The target is a BrnT family toxin from Pseudomonadota, and the sequence shown may be one domain of a longer protein. BrnT proteins are the toxin half of a bacterial toxin–antitoxin pair. The binder is a small protein of 66 residues, built mainly from three helices. Every structure described here is a computer prediction, and the verdicts on binding are computed from those predictions too; nothing has been measured.

Target sequence: MKIEYNQAKNQANIEERGLSFDDVVLLDWDTALIAQDMRSHDEQRFIALASLGGRLHVACYTWRGEVRRVISFRKANKREVAIYEKAINE
Starting binder sequence: MDEAIEAFLEVARSYGVSDRDALKFLLYYVVVNDNEGVSDEEFLRMAMRELEPVVEEYLERRRRRR

Predicted structure:
């Protein structure tokens, strides 16, 4: 998996949340719930809800060729966790 | 929140939307909207109001496949 991102945004995310965008590659993509961001007019954005180290996280990204450009990365909130749990309990 | 999600899924089914696609819409909606301080019931009502026009656009893009 290849990723890219704005270095200043990643640094801010590390300082504010303790999370590096580099860790997006470590998400459990096989069990991720992935949605498209409906607000995008020019560029398709995606939202992945997936586990990292036993904790659900949310990554927002877009495609640049074969590379995922990471826009944001954070821990999942309670509503997002509940949505994921509903999805896996089919 | 679990009962609220199930109610949303029932509404989505009435529009012909699968449970999985409805949950993807809810994920999108939670991520892009400020929903702090909003009850689960009110959040669901807000999501239902946005469901029809956004879901139609979302499903249309997926059918086209680029």
């Amino acid at each position: 998996m290849k990723i890219e991102y704005n270095q200043a945004k990643n640094q801010a995310n590390i300082e504010e949340r303790g999370l590096s965008f580099d860790d997006v590659v470590l998400l459990d993509w096989d069990t991720a719930l992935i949605a498209q961001d409906m607000r995008s007019h020019d560029e398709q954005r995606f939202i992945a809800l997936a586990s990292l180290g036993g904790r659900l996280h949310v990554a927002c990204y877009t495609w640049r060729g074969e590379v995922r450009r990471v826009i944001s990365f954070r821990k999942a909130n309670k509503r997002e966790v509940a949505i994921y749990e509903k999805a896996i309990n089919e | 929140m679990d009962e609220a999600i199930e109610a949303f899924l029932e509404v989505a089914r009435s529009y012909g939307v699968s449970d999985r696609d409805a949950l993807k819409f809810l994920l999108y909606y939670v991520v892009v909207n400020d929903n702090e301080g909003v009850s689960d019931e009110e959040f669901l009502r807000m999501a239902m109001r946005e469901l029809e026009p956004v879901v139609e656009e979302y499903l249309e893009r997926r059918r086209r496949r680029r």

The site on the target combines three surfaces. The first is a greasy patch on its strands, made by Leu33, Ile34, Ala35, Ile47 and Leu49. The second is a helix carrying Arg79, Glu80, Ala82, Ile83, Lys86 and Ala87, which mixes greasy and charged side chains. The third is a rim around Asp37, Met38, Arg39 and His41.

In the starting design, helix 2 of the binder lies across the middle, with Leu27 against the strand patch and Leu23 and Leu26 on the target's Ile83. Helix 1 covers Ala82, Ile83 and Lys86. The loop after helix 2 and the start of helix 3 gather around Arg79. This is the first working design, and each candidate below is compared with the working design of its moment.

## Candidate 1: R20K/Y28T/V31I

All three mutations lie on helix 2 of the binder. Together they are computed to be unfavorable, so the working design stays as it is. The binder's Tyr28 had rested against the target's Asp37, Met38, Arg39 and Ile47; Thr28 only grazes Ala35, Gln36, Asp37 and Ile47. Arg20 had made slight contacts that Lys20 does not keep, while Ile31 still meets Ile47 as Val31 did. The loss of a large aromatic side chain at 28 probably contributes, though the three changes cannot be separated.

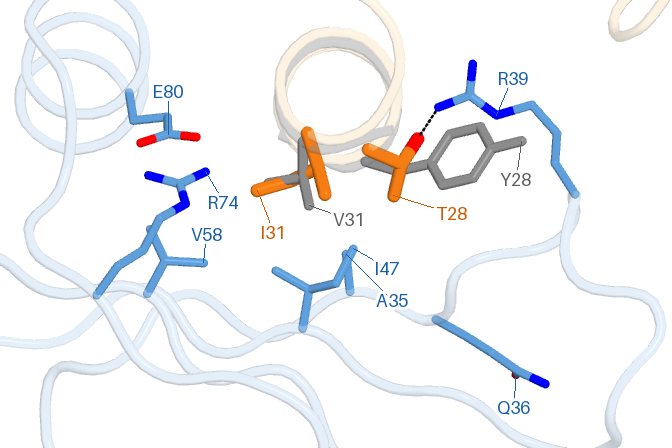
Y28T and V31I beside target residues Ala35, Gln36, Arg39 and Ile47, with the old side chains in gray, the new ones in orange and the target in blue. Only one of the repeated predictions is pictured each time, with dashes for its possible hydrogen bonds; the discussion ignores those that don't recur across predictions.

## Candidate 2: V32I/S39L/R62K

These mutations fall on helix 2, the following loop and helix 3. Computed binding goes down, and the candidate is set aside. In the working design, the backbone of the binder's Ser39 hydrogen-bonds to the target's Arg79. Leu39 lies against Arg79 without that bond, and the neighboring Asn35 loses its own hydrogen bonds to the same arginine. Ile32 touches Arg39 more lightly than Val32 did, and residue 62 has no steady contact either way. A likely reason is that a greasy leucine is a poor trade for hydrogen bonds to a charged arginine.

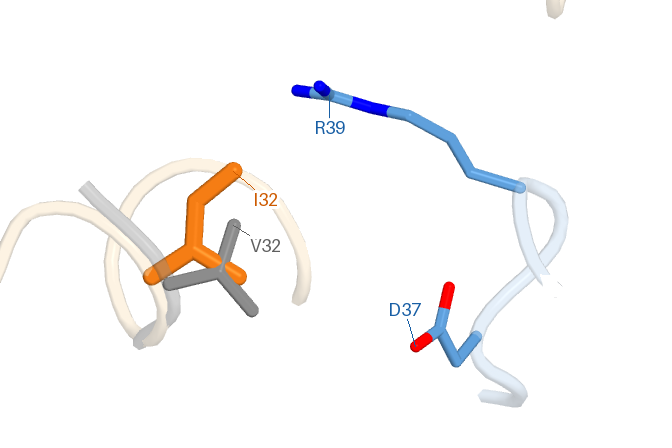
V32I beside target residues Asp37 and Arg39.

## Candidate 3: L26M/D40E

Here one mutation sits in the middle of helix 2 and the other at the start of helix 3. The pair is expected to hurt binding, so neither is carried forward. Met26 still rests on the target's Ile83, much as Leu26 did. The clearer change is at 40, where Asp40 had a salt bridge with the target's Arg79 and Glu40 has no steady contact. The binder's Asp2 also loses its salt bridge with Lys86. Losing paired charges may explain the result, but the effect of L26M is not isolated.

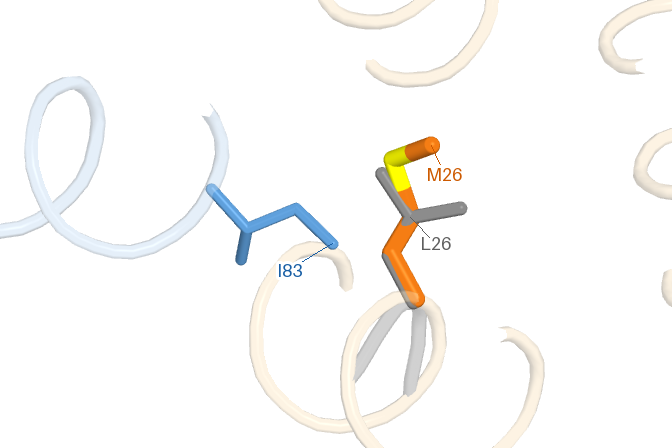
L26M beside target residue Ile83.

## Candidate 4: K24A/F43Q

Position 24 is on helix 2, over the edge of the strand patch; position 43 is on helix 3, beside the target's Arg79. The result is a predicted loss, and the working design is unchanged. The binder's Lys24 had lain along Leu33, Ile34 and Ala35, whereas Ala24 reaches only Ala35. Gln43 keeps touching Arg79 and adds a hydrogen bond to it, so that site looks no poorer in contacts. The shorter side chain at 24 is a plausible cause, since it covers less of the strand edge.

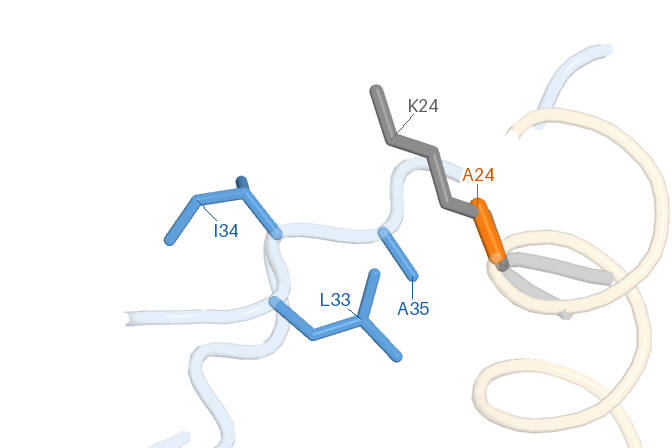
K24A beside target residues Leu33, Ile34 and Ala35.

## Candidate 5: I5K/V54L

One mutation is on helix 1, facing the target's helix, and the other on helix 3, near the rim. Together they are predicted to be deleterious and are not kept. The binder's Ile5 had nestled against Ala82, Ile83 and Lys86 of the target; Lys5 makes only slight contact with Ala82. Leu54 touches Met38 more weakly than Val54 did, although Arg61 of the binder gains a hydrogen bond to His41. Replacing a greasy side chain with a positive one near the target's Lys86 is a likely part of the problem.

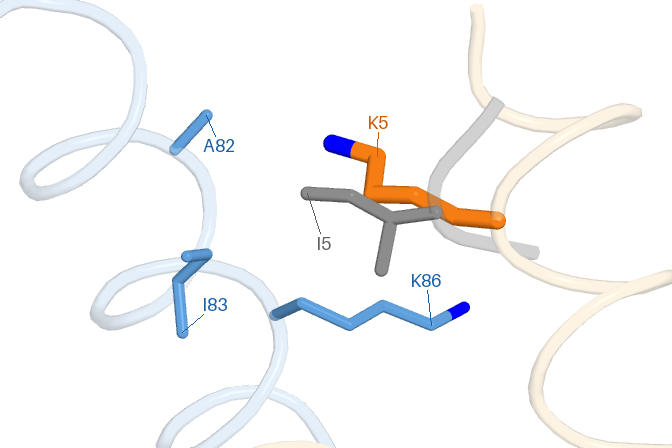
I5K beside target residues Ala82, Ile83 and Lys86.

## Candidate 6: L9F/L23K

Position 9 is on helix 1 and position 23 on helix 2, both near the far end of the target's helix. The candidate carries a large predicted loss and is dropped. Leu23 of the binder had covered Ile83, Lys86 and Ala87. Lys23 keeps only Ala87, to whose backbone its side chain hydrogen-bonds. Phe9 loses the contact Leu9 had with Lys86, and the binder's Lys24 comes away from the strand edge. A charged side chain seems a poor substitute for a greasy one over Ile83, but L9F may share the blame.

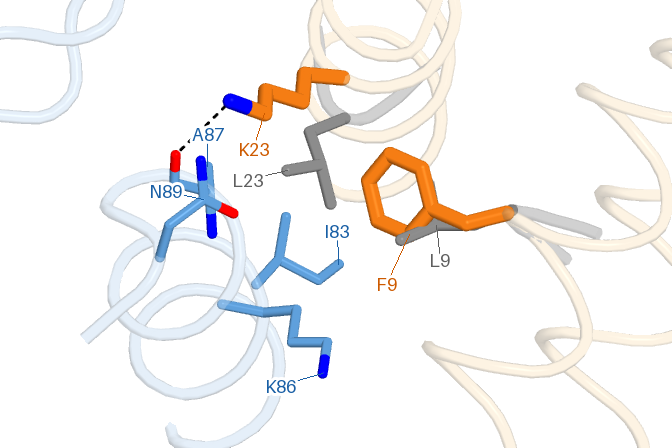
L23K and L9F beside target residues Ile83, Lys86, Ala87 and Asn89.

## Candidate 7: V31A/F43M/L44G

The first mutation is on helix 2, facing the strand patch, and the other two are on helix 3. This combination is computed to be favorable, and all three mutations enter the working design. Ala31 still touches the target's Ile47, and Met43 still rests on Arg79. Residue 44 has no steady target contact before or after. Nearby, the binder's Leu27 gains contact with Glu80, and Tyr28 shifts from Arg39 toward Ala35 and Gln36. Asp2 loses its salt bridge with Lys86 and Asn35 its side-chain hydrogen bond to Arg79, so the gain comes despite some losses. The smaller alanine may give its neighbors more room, but no candidate tests it alone.

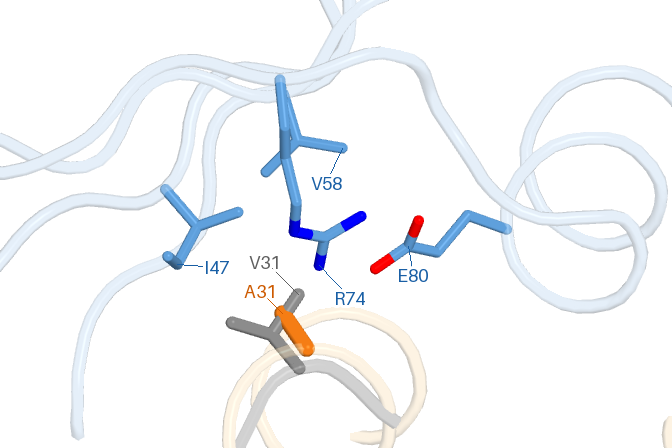
V31A beside target residues Ile47, Val58, Arg74 and Glu80.

## Candidate 8: M1K/L27D/V38L

These mutations touch the binder's first residue, the center of helix 2 and the loop after it. Computed binding goes down sharply, and the working design stands. Leu27 had sat against Leu33, Ala35, Ile47, Leu49 and Glu80 of the target, Met1 against Arg79, Ala82 and Ile83, and the backbone of Val38 had bonded to Arg79. With the mutations, the prediction no longer places the binder with confidence, so there are no new contacts to read. A negative charge in the middle of a greasy patch is the likeliest culprit.

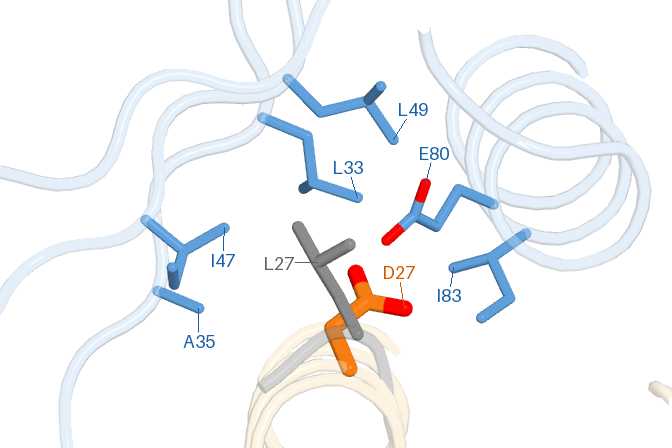
L27D, laid onto the earlier design's pose, beside target residues Leu33, Ala35, Ile47, Leu49, Glu80 and Ile83.

## Candidate 9: N35E/D40S/E57S

Position 35 is in the loop after helix 2, while 40 and 57 are on helix 3. The three together are expected to hurt, and none is retained. Two links to the target's Arg79 go: the hydrogen bond from the backbone of the binder's Asn35 and the salt bridge from Asp40. Glu35 and Ser40 merely brush the arginine. Residue 57 has no steady contact in either version, and Val54 loses its touch on Met38. Uncharged serine cannot pair with Arg79 as aspartate did, which may account for part of the loss.

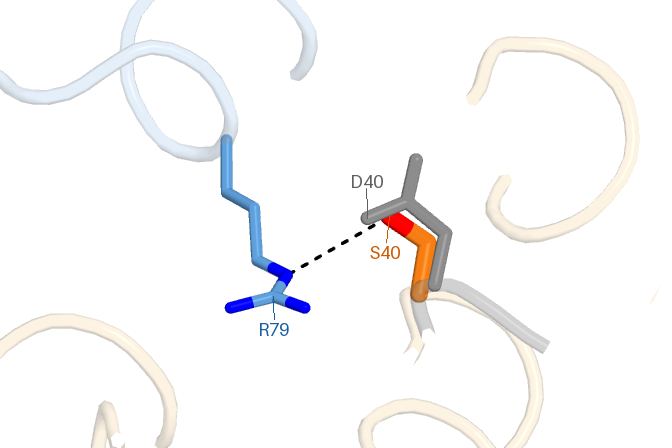
D40S beside target residue Arg79.

## Candidate 10: I5A/V54A

Both mutations shorten greasy side chains, on helix 1 and helix 3 of the binder. They are predicted to be deleterious, and the working design is kept. Ala5 still meets the target's Lys86 but loses Ala82 and Ile83, which Ile5 had covered. Ala54 has no steady contact, where Val54 had reached Met38 and Arg39. The binder's Asp2 regains a salt bridge with Lys86, yet this does not rescue the candidate. Lost greasy surface is the simplest explanation, with the two positions' shares unknown.

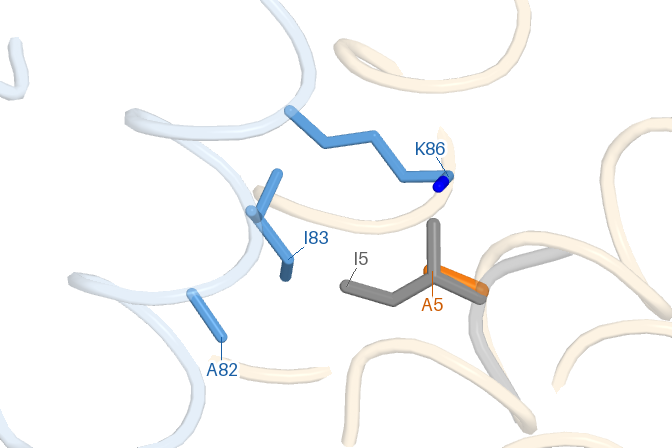
I5A beside target residues Ala82, Ile83 and Lys86.

## Candidate 11: A31K/N35E

The mutations place a positive charge on helix 2 and a negative one in the loop that follows. The outcome is a large predicted loss, so both are discarded. Lys31 still touches the target's Ile47 but now lies near Arg39, a like charge. Glu35 forms a salt bridge with Arg39, while the backbone hydrogen bond from residue 35 to Arg79 disappears. The binder's Met1, Leu9 and Leu27 each lose a contact as well. Repulsion between Lys31 and Arg39 probably counts against the candidate, and the new salt bridge does not make up for the losses.

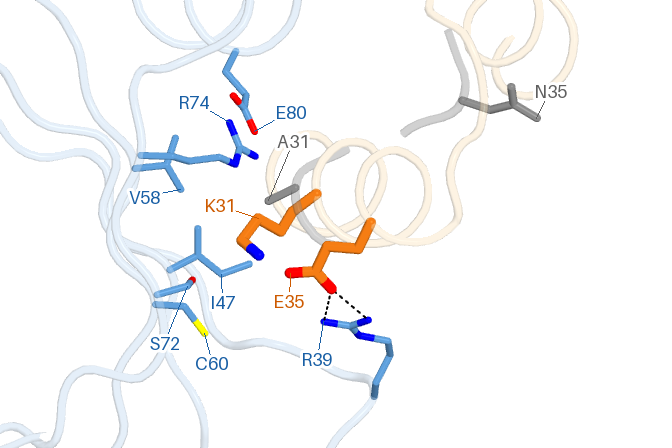
A31K and N35E beside target residues Arg39, Ile47, Arg74 and Glu80.

## Candidate 12: V32T/E36P

Position 32 is near the end of helix 2 and position 36 is in the next loop. The pair is predicted to be beneficial, and both mutations join the working design. Neither original residue had a steady contact with the target. Thr32 now lightly touches Ile47, and Pro36 lightly touches Arg79. Contacts this small do not really explain the gain, and the two mutations were not tried apart.

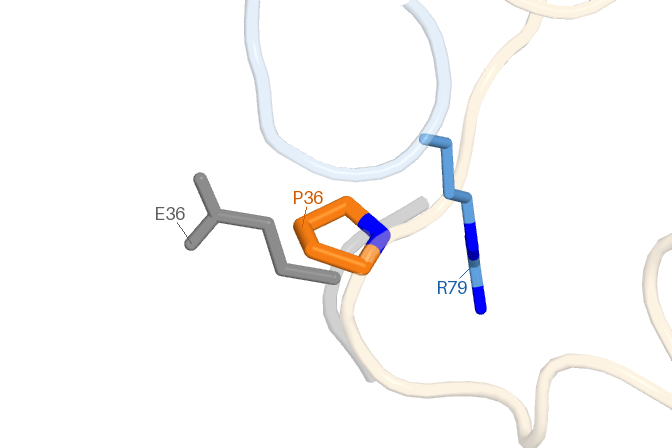
E36P beside target residue Arg79.

## Candidate 13: L23Y/F25W/A31E

All three mutations are on helix 2 of the binder. They are computed to be strongly unfavorable, and the working design does not change. Tyr23 keeps Lys86 and Ala87 and gains contact and a hydrogen bond with the target's Glu90, but gives up Ile83. Trp25 rests on Met38 as Phe25 did. Glu31 still meets Ile47 and adds a salt bridge with Arg74. The new polar links would suggest a better result, so the contacts leave much unexplained; the lost cover over greasy Ile83 is one possible factor.

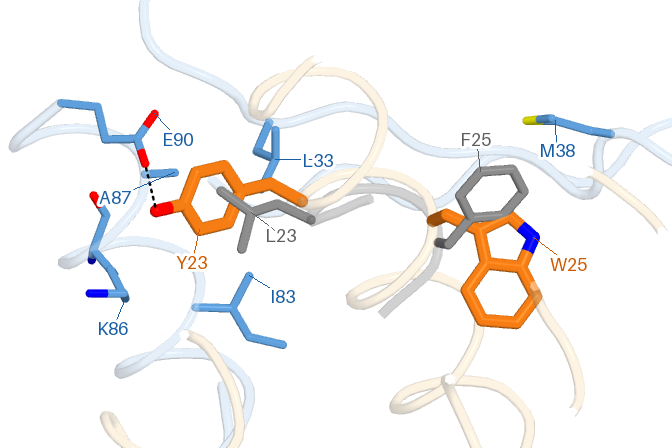
L23Y and F25W beside target residues Leu33, Met38, Ile83, Lys86, Ala87 and Glu90.

## Candidate 14: L27Q/D40E

The central position of helix 2 changes along with the first turn of helix 3. A large predicted loss follows, and neither mutation is adopted. Gln27 still touches the target's Leu33 and Leu49, and its side chain hydrogen-bonds to the backbone of Leu33 and Ile47, but it no longer covers Ala35. Glu40 keeps a salt bridge with Arg79 this time, although the backbone bond from Ser39 to that arginine is lost. The likely reason is that a polar side chain suits the greasy strand patch less well than leucine.

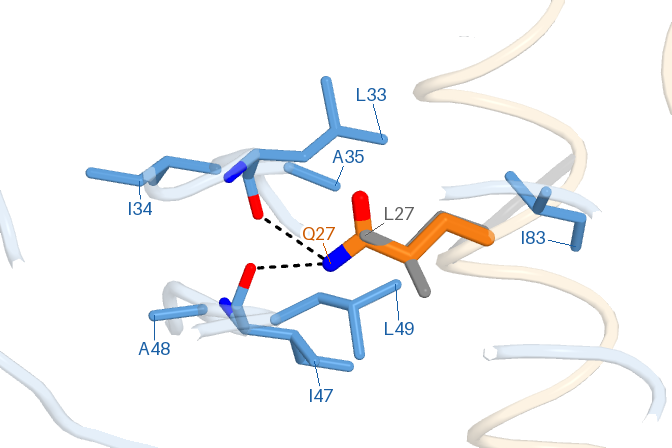
L27Q beside target residues Leu33, Ile34, Ala35, Ile47 and Leu49.

## Candidate 15: D2N/L9F/D40Q

Two mutations are on helix 1 and one is at the start of helix 3. Together they are expected to hurt badly, and the working design remains. Before them, the binder's Asp2 just reached the target's Ala82, Leu9 rested on Lys86, and Asp40 held its salt bridge with Arg79. Afterward, the binder has no reliably predicted position on the target, so the new contacts are unknown. Both D2N and D40Q remove a negative charge from a binder facing Arg79 and Lys86, which may matter.

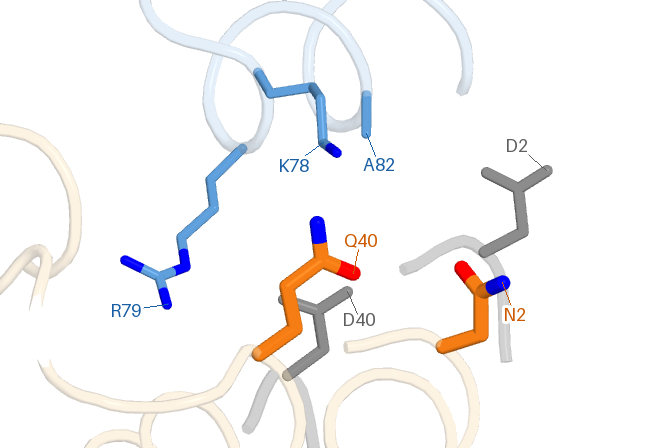
D40Q and D2N beside target residues Lys78, Arg79 and Ala82.

## Candidate 16: D19R/M48I/P53A

Position 19 is at the start of helix 2, and the other two are on helix 3. The set brings a predicted gain, and all three mutations are carried forward. Asp19 had been close to the target's Glu90, negative beside negative. Arg19 still rests on Glu90, and its side chain hydrogen-bonds to the backbone of Lys86. Residue 48 has no steady contact in either version, and Ala53 just touches Arg39, with which the binder's Glu57 now forms a salt bridge. Removing the clash of like charges at Glu90 is a reasonable explanation, though the helix 3 mutations could also contribute.

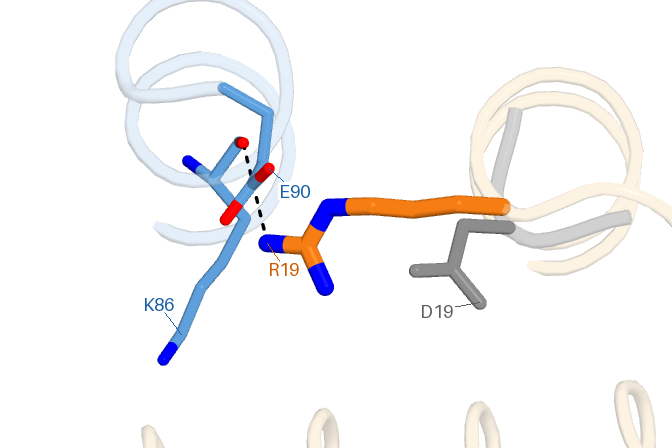
D19R beside target residues Lys86 and Glu90.

## Candidate 17: E6D/N35D/E56R

The mutations are on helix 1, in the loop after helix 2 and on helix 3. They are predicted to be neutral, and the working design stays in place. Asp6 keeps the salt bridge with the target's Lys86 but not the broader contact that Glu6 made. Asp35 preserves the backbone hydrogen bond to Arg79, and residue 56 has no steady contact before or after. The main links survive, which fits the lack of change.

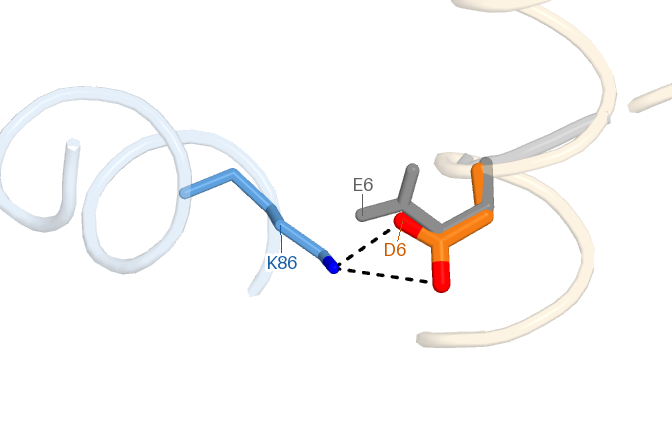
E6D beside target residue Lys86.

## The overall best

The best design is the one reached with candidate 16. It carries V31A, V32T, E36P, D19R, F43M, L44G, M48I and P53A, and its computed binding is far better than the starting design's.

Final binder sequence: MDEAIEAFLEVARSYGVSRRDALKFLLYYVATNDNPGVSDEEMGRMAIRELEAVVEEYLERRRRRR

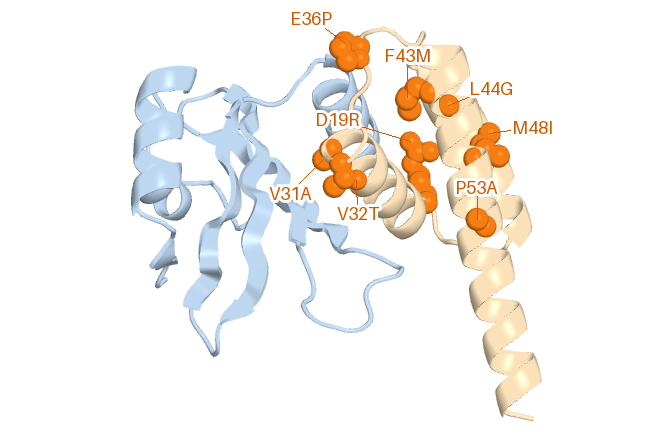
The whole final complex, with the target in pale blue, the binder in pale orange and the side chains that differ from the start as orange spheres.

## What this target wants from a binder

The predictions favor a greasy center on helix 2. Leucine at 27 fills the strand patch, and both aspartate and glutamine there came with large losses. Leucine at 23 covers Ile83, Lys86 and Ala87; lysine and tyrosine both fared far worse, always in company. Isoleucine at 5 does a similar job from helix 1, where lysine and alanine each accompanied a loss. Position 31 appears to favor a small, uncharged residue: alanine arrived with a gain, isoleucine with a loss, and lysine and glutamate with large ones.

Around the center, charge should complement the target. Arg79 is met by Asp40 and by backbone hydrogen bonds from 35, 38 and 39. Every replacement of Asp40 came with a loss, even when glutamate kept the salt bridge, but never alone. At 35, aspartate kept the backbone bond and was tolerated, while glutamate lost it in two losing candidates. Glu6 or Asp6 can pair with Lys86, Arg19 suits the Glu90 end, and Glu50 and Glu57 pair with Arg39 in the final design.

What to avoid, on this evidence, is a polar or charged side chain against the strand patch, a positive one near Lys86 or Arg39, and a negative one beside Glu90. A new hydrogen bond or salt bridge is not enough by itself, since several losing candidates gained one. Most mutations were tried in groups, so these lessons are best held as likely rather than settled.